# Mutating a nanobody against ribonuclease P protein component 1

The site on ribonuclease P protein component 1 from the TACK group poses a mixed chemical problem. Its strands expose aliphatic side chains and glycine backbone next to charged residues, and the adjoining loops add more charges of both signs. A nanobody has to cover the nonpolar surface while accommodating the polar groups around it. All structures and binding effects described here are computed, not measured.

Target sequence: MLRITPKNILQHELVGLPVRVVDSTCSNYKGLSGIVVGETYNMLKISQDLKAVKTVPKKECTFEFALDSRVKVWVKGEVILGRPEDRVKRRLKVGW

Starting nanobody: QVQLQESGGGLVQAGGSLRLSCAASGSNFIPRAMGWYRQAPGKQRELVAHSILGFPPDYADSVKGRFTISRDNAKNTVYLQMNSLKPEDTAVYYCNALVYRYGEKLREYWGQGTQVTVSS

Here is the predicted structure of the unmutated complex.
């Protein structure tokens, strides 16, 4: 798989990315941070220590992903719905 | 192969300060997270502070306001500035890093630990 960039993030596997929930319709998710350790159609699995895992709904949240120390991208979770194997095949709109 | 090397531990009187360093070698990418854990005799290892790449650091409640974690990403080094030390801060302090490489699993690495002893 190609190295992740702002241009390909919507069509890229998200496991391994540092992530923070910057907005959510459910306030108990806002501010949650960690590293993506898993992904399903509707959910991201986020952990800070690879042991305790929080499962967060994609649709209700806006995520901030850190691609490196300087580059961060905000992604509305509704645009990353879908199983990762199906999403990486799709052409999606760039520029969220 | 990532190796973590801690330094900066030692003996200090209560109220004193120490600065720990941990350098990560053998990584082509900046670790996704680096942090410090500690283990006192007879106790379980506990998180002290961690720095997830790109986000503000997080601290255990017992050290907030006294300890500061920082990173030098160019050197893949994390620091822990420990001020206003108390005897209960006495422990072995371990450096931890979470490293991801494309096509591989997210991996956890630990240092050997550095002893911090705070005398009353």
């Amino acid at each position: 798989m190609l190295r992740i960039t702002p241009k390909n993030i919507l069509q890229h596997e998200l496991v391994g990315l540092p992530v923070r929930v910057v907005d959510s319709t459910c306030s108990n998710y806002k501010g949650l941070s960690g590293i993506v350790v898993g992904e399903t159609y509707n959910m991201l699995k986020i952990s800070q220590d690879l042991k305790a895992v929080k499962t967060v709904p994609k649709k209700e949240c806006t995520f901030e992903f850190a691609l490196d120390s300087r580059v961060k991208v905000w992604v509305k979770g509704e645009v990353i719905l879908g199983r990762p194997e199906d999403r990486v095949k799709r052409r999606l709109k760039v520029g969220w | 192969q990532v190796q973590l090397q801690e330094s900066g531990g030692g003996l200090v009187q209560a109220g004193g300060s120490l600065r720990l360093s941990c350098a990560a070698s053998g990584s082509n990418f900046i670790p996704r997270a680096m942090g410090w854990y500690r283990q006192a005799p007879g106790k379980q290892r506990e998180l002290v502070a961690h720095s997830i790449l790109g986000f503000p650091p997080d601290y255990a409640d017992s050290v907030k306001g006294r300890f500061t974690i920082s990173r030098d990403n160019a050197k893949n080094t994390v620091y822990l500035q420990m001020n206003s030390l108390k005897p209960e801060d006495t422990a072995v302090y371990y450096c931890n890093a979470l490293v991801y490489r494309y096509g591989e699993k997210l991996r956890e690495y630990w240092g050997q630990g550095t002893q911090v002893t705070v005398s009353s």

Numbering runs sequentially along each chain, without an antibody scheme. Each variant is compared with the baseline, the best design up to that point.

## G to D at position 54

G to D at position 54, in CDR2, is expected to hurt badly. The glycine backbone hydrogen-bonds to target K72, and with aspartate there is no reliable binding arrangement. A carboxylate near lysine sounds attractive, but the loop may need glycine's small size or backbone freedom.

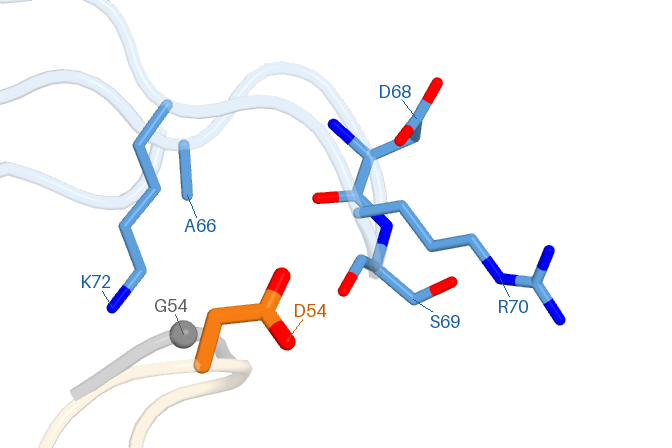
G to D at position 54, with the old residue gray, the new one orange, and target A66, D68, S69, R70 and K72 blue. Each close-up shows one of several predicted models, with close polar atoms joined by dashes; the discussion ignores those that don't recur across predictions.

## E to N at position 108

In CDR3, E to N at position 108 is expected to hurt. Glutamate only grazes target D49 and L50, whereas asparagine hydrogen-bonds to the D49 backbone and rests against L50. CDR2 also gains contacts, but binder Y100 loses target V15 and binder Y102 loses target H12, which may outweigh the gains.

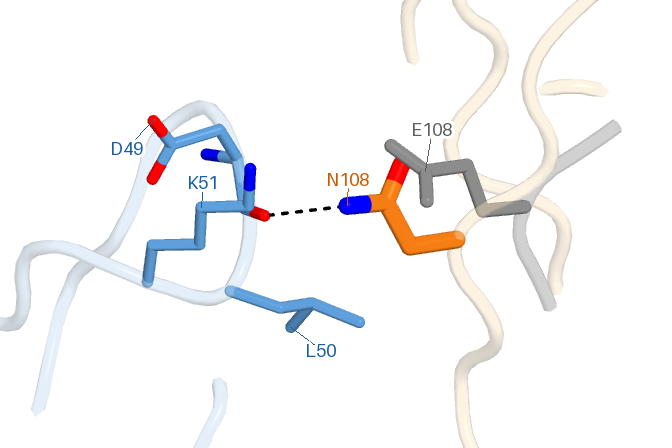
E to N at position 108, beside target D49, L50 and K51.

## G to N at position 54

G to N at position 54 is expected to hurt severely. The nanobody, previously linked through this backbone to target K72, can no longer be placed with confidence. Since a neutral side chain fares like aspartate, size or backbone geometry is a likelier cause than charge.

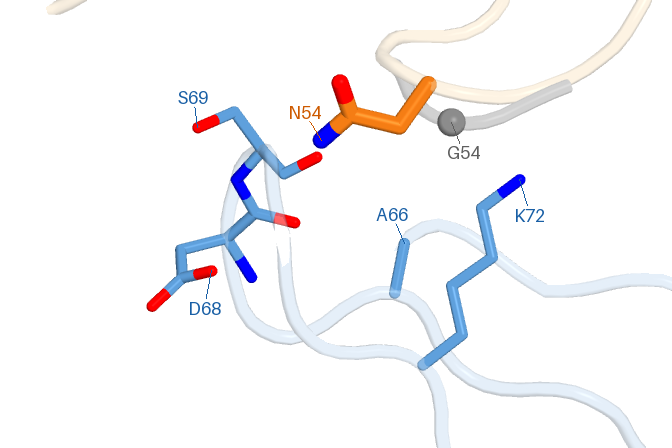
G to N at position 54, with target A66, D68, S69 and K72.

## F to V at position 55

Changing F to V at position 55 is expected to hurt a great deal. This CDR2 ring lies across target P18, V19, R20, E64 and A66, and the variant has no dependable fit. Valine is hydrophobic too, but probably too short to span these strands.

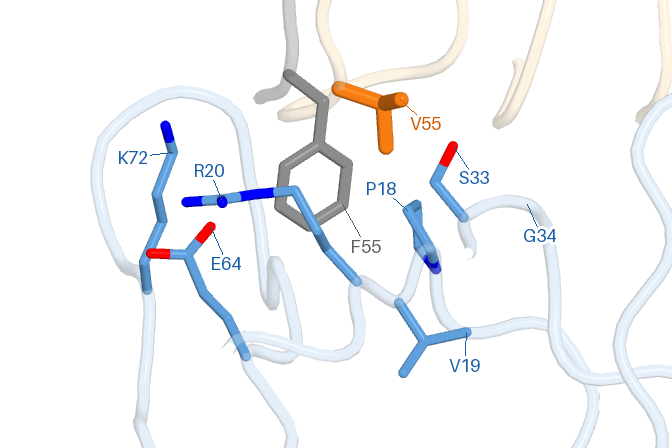
F to V at position 55, near target P18, V19, R20 and E64.

## L to I at position 98

L to I at position 98, in CDR3, is expected to help. Isoleucine keeps leucine's contacts with target I35 and L50 and adds D49, while binder L106 gains target V37. Branching closer to the backbone seems to fit this surface better, and I98 joins the baseline.

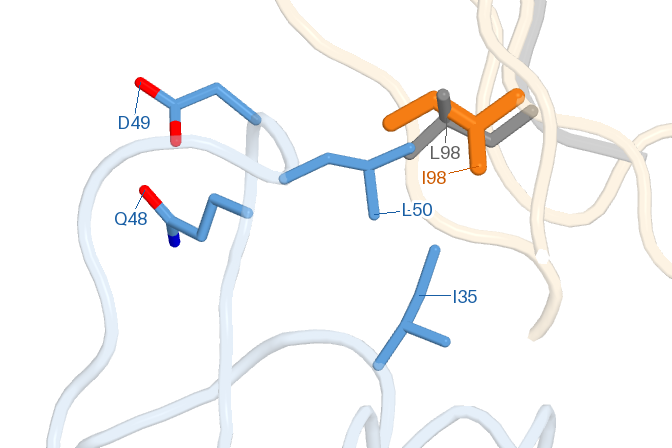
L to I at position 98, with target I35, Q48, D49 and L50.

## R to Y at position 32

In CDR1, R to Y at position 32 is expected to hurt greatly. Arginine lies against target P18 and I35 and hydrogen-bonds to the G16 backbone. Tyrosine yields no convincing complex, perhaps because a rigid ring cannot reproduce that combination of flexible stem and hydrogen-bonding tip.

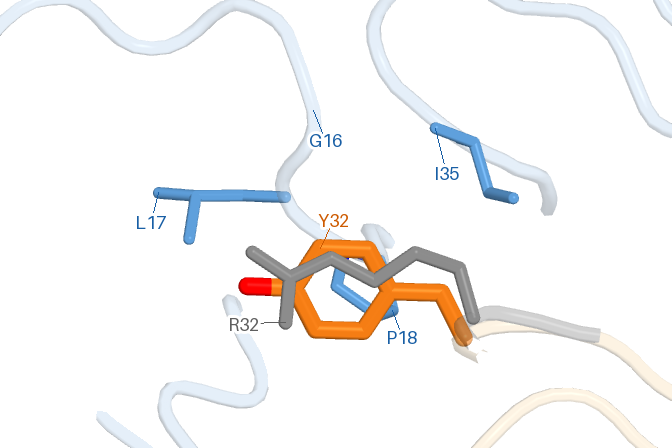
R to Y at position 32, near target G16, L17, P18 and I35.

## Y to R at position 102

Y to R at position 102 is expected to make little difference. The CDR3 tyrosine touches target H12 and E13, while arginine meets M1 instead. The exchange looks roughly even, and the baseline keeps tyrosine.

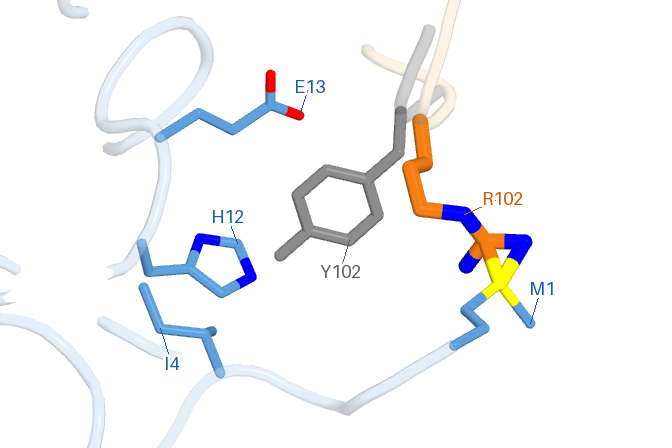
Y to R at position 102, with target M1, I4, H12 and E13.

## Y to F at position 100

No real change is expected from Y to F at position 100. Phenylalanine preserves the packing against target V15 and G16 but loses hydrogen bonds to E13 and the V15 backbone. Those bonds may barely repay the cost of displacing water. Tyrosine stays.

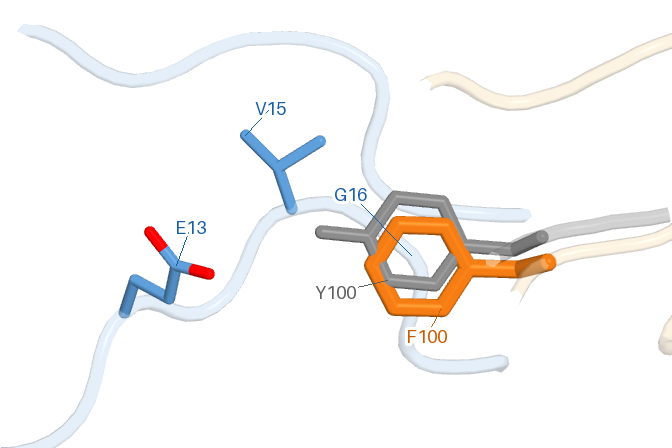
Y to F at position 100, beside target E13, V15 and G16.

## L to D at position 106

L to D at position 106 is expected to hurt severely. This CDR3 leucine covers target G16, I35, V37 and L50, and aspartate leaves the binding mode unresolved. Burying a carboxylate on such a nonpolar patch would probably strip away its water with little compensation.

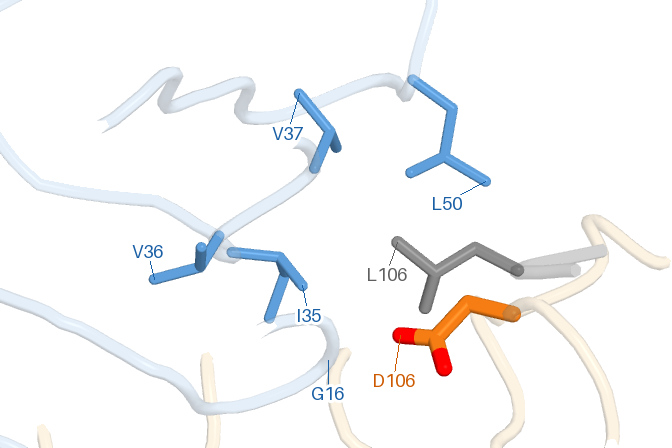
L to D at position 106, with target G16, I35, V37 and L50.

## E to L at position 108

E to L at position 108 is expected to be about neutral. In the current baseline, glutamate forms a salt bridge with target K51; leucine leans on L50 instead. Elsewhere, binder I52 gains target S33, and binder Y100 loses its bond to the target V15 backbone. These changes apparently balance, and glutamate is retained.

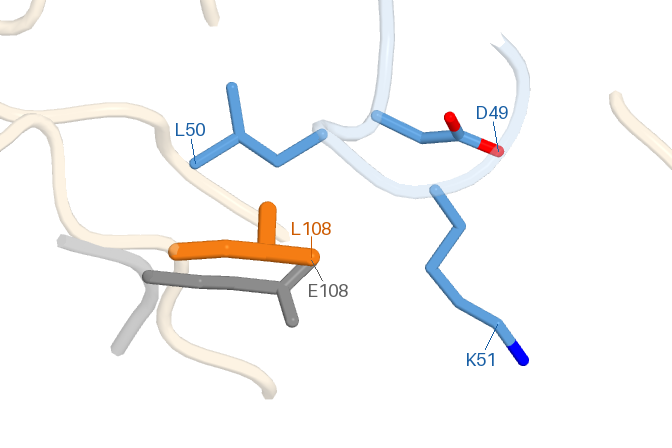
E to L at position 108, near target D49, L50 and K51.

## D to L at position 58

In CDR2, D to L at position 58 is expected to hurt. Aspartate just brushes target Q48, while leucine packs against it, and binder Y100 loses its bond to the target V15 backbone. A hydrophobic group may be a poor partner for that glutamine, though the contacts do not settle the cause.

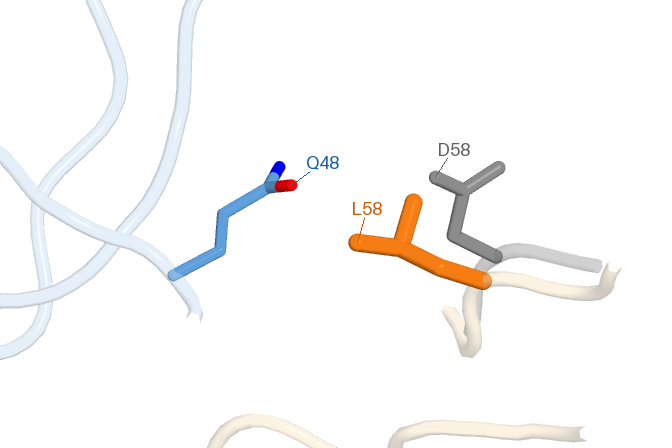
D to L at position 58, beside target Q48.

## Y to Q at position 102

Y to Q at position 102 is expected neither to help nor to hurt. Glutamine trades the ring's contacts with target H12 and E13 for packing against M1 and a hydrogen bond to its backbone. The position seems tolerant of quite different side chains, and the baseline is unchanged.

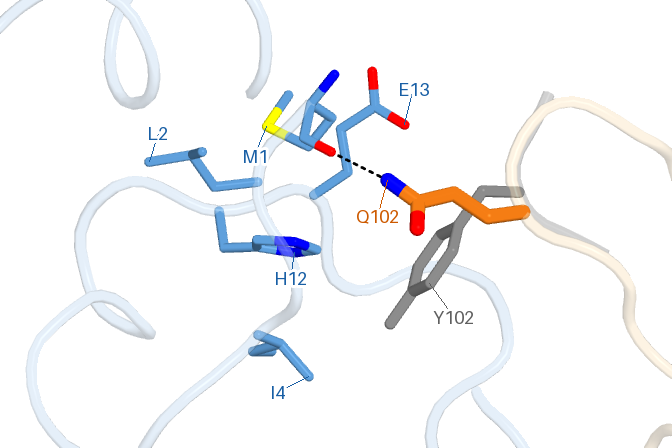
Y to Q at position 102, with target M1, H12 and E13.

## A to Y at position 33

Mutating A to Y at position 33 is expected to hurt badly. The CDR1 alanine makes only glancing contact with target I35, and tyrosine gives no trustworthy placement. Light contact need not mean spare room: the ring may crowd the target or the nanobody's own loops.

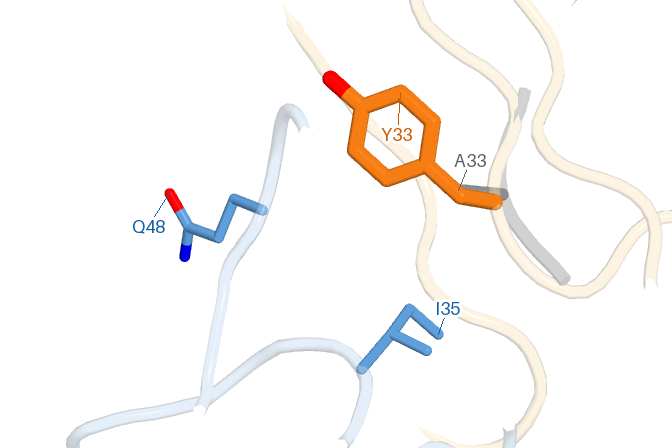
A to Y at position 33, near target I35 and Q48.

## P to A at position 31

P to A at position 31 is expected to hurt. Neither residue contacts the target consistently, yet binder Y100 loses its hydrogen bonds to target E13 and V15, along with its packing on V15. The effect looks indirect, with proline perhaps holding CDR1 in a shape that supports CDR3.

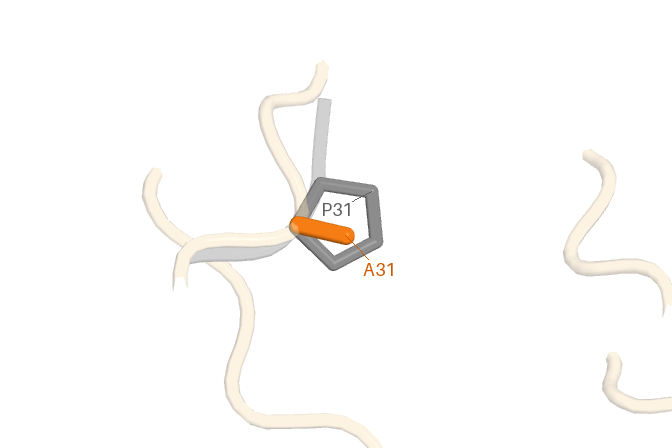
P to A at position 31, with no target residue close enough to draw.

## G to R at position 103

In CDR3, G to R at position 103 is expected to help. Glycine skims target E13, arginine has no persistent partner, and binder Y100 loses its bond to the target V15 backbone, so the contacts do not explain the gain. Altered loop flexibility or longer-range electrostatics could contribute. R103 is carried forward alongside I98.

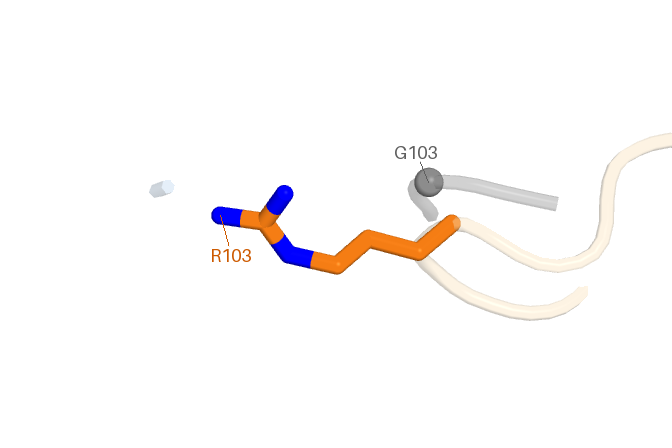
G to R at position 103, with no target residue near enough to show.

## R to Y at position 32, with R103 present

On this baseline, R to Y at position 32 is again expected to hurt greatly. Replacing the arginine that bonds to the target G16 backbone and lies along P18 and I35 leaves no credible docking. The extra arginine in CDR3 does not compensate, suggesting that local geometry matters more here than overall charge.

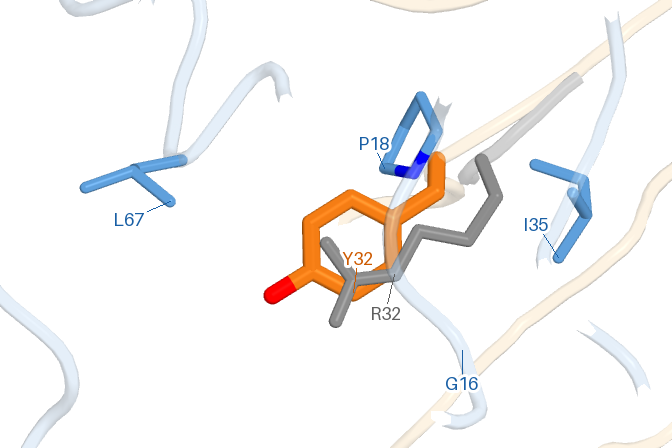
R to Y at position 32, with target G16, P18, I35 and L67.

## H to R at position 50

H to R at position 50, in CDR2, is expected to help. Histidine simply rests against target Q48. Arginine keeps that contact and hydrogen-bonds to both the glutamine's side chain and its backbone, while binder I52 also reaches it. The longer side chain and its several donors probably suit this polar loop. The mutation enters the baseline.

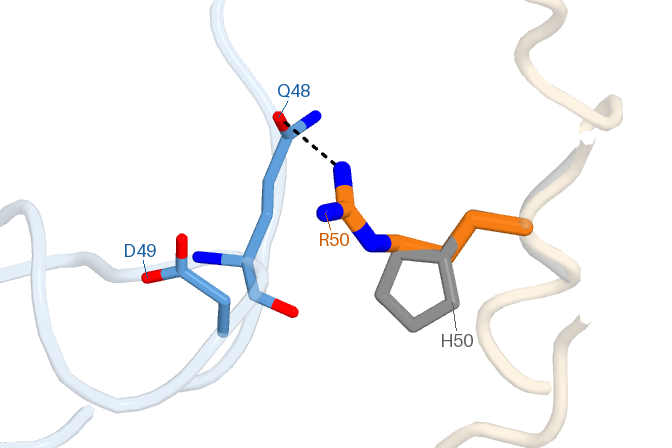
H to R at position 50, beside target Q48 and D49.

## I to A at position 98

I to A at position 98 is expected to hurt a great deal. Isoleucine bridges target I35, D49 and L50, and with alanine no well-defined complex emerges. A lone methyl group presumably leaves a gap between the target's strand and loop.

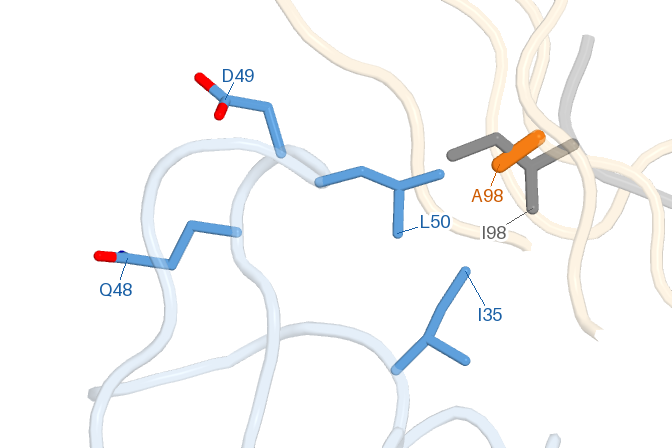
I to A at position 98, near target I35, Q48, D49 and L50.

## I to L at position 98

Reverting I to L at position 98 is expected to hurt. Leucine holds target I35 and L50 but gives up D49. Binder L106 also loses target G16 and V37, and binder K105 loses a salt bridge to target E13. Isoleucine stays, its shape apparently helping to seat the rest of CDR3.

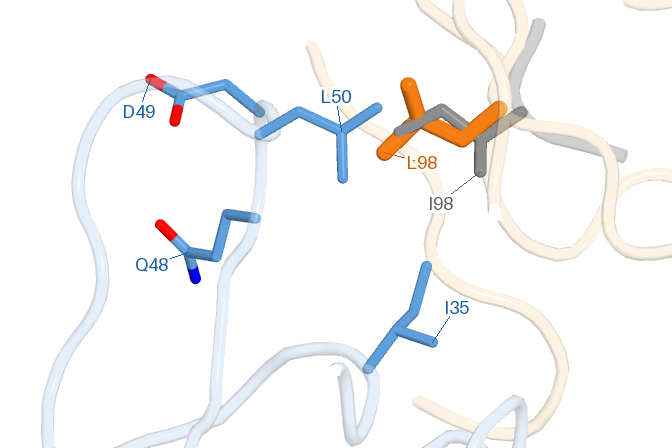
I to L at position 98, with target I35, Q48, D49 and L50.

## The resulting design and what the target wants

The best design combines L to I at position 98, G to R at position 103 and H to R at position 50. It is predicted to be a far better binder than the starting nanobody.

Final sequence: QVQLQESGGGLVQAGGSLRLSCAASGSNFIPRAMGWYRQAPGKQRELVARSILGFPPDYADSVKGRFTISRDNAKNTVYLQMNSLKPEDTAVYYCNAIVYRYREKLREYWGQGTQVTVSS

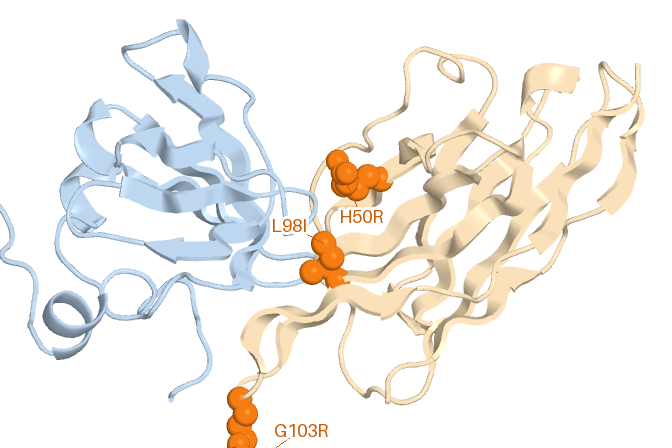
The final complex, with the target pale blue, the binder pale orange and the side chains that differ from the start as orange spheres.

The predictions favor well-fitted nonpolar side chains over the target's strands: binder F55 across target P18, V19 and A66, and binder I98 and L106 over target I35, V37 and L50. Beside these, they favor arginines at binder positions 32 and 50, which reach the backbone of target G16 and Q48 respectively. Binder G54, P31 and R103 are also preferred, possibly for their effects on loop shape.

There is more latitude at binder position 102, at 100 between tyrosine and phenylalanine, and at 108 for leucine, though asparagine is disfavored. The predictions argue against shrinking binder positions 55 or 98, placing an acid at 106, adding bulk at 33 or 54, and introducing tyrosine at 32 or leucine at 58.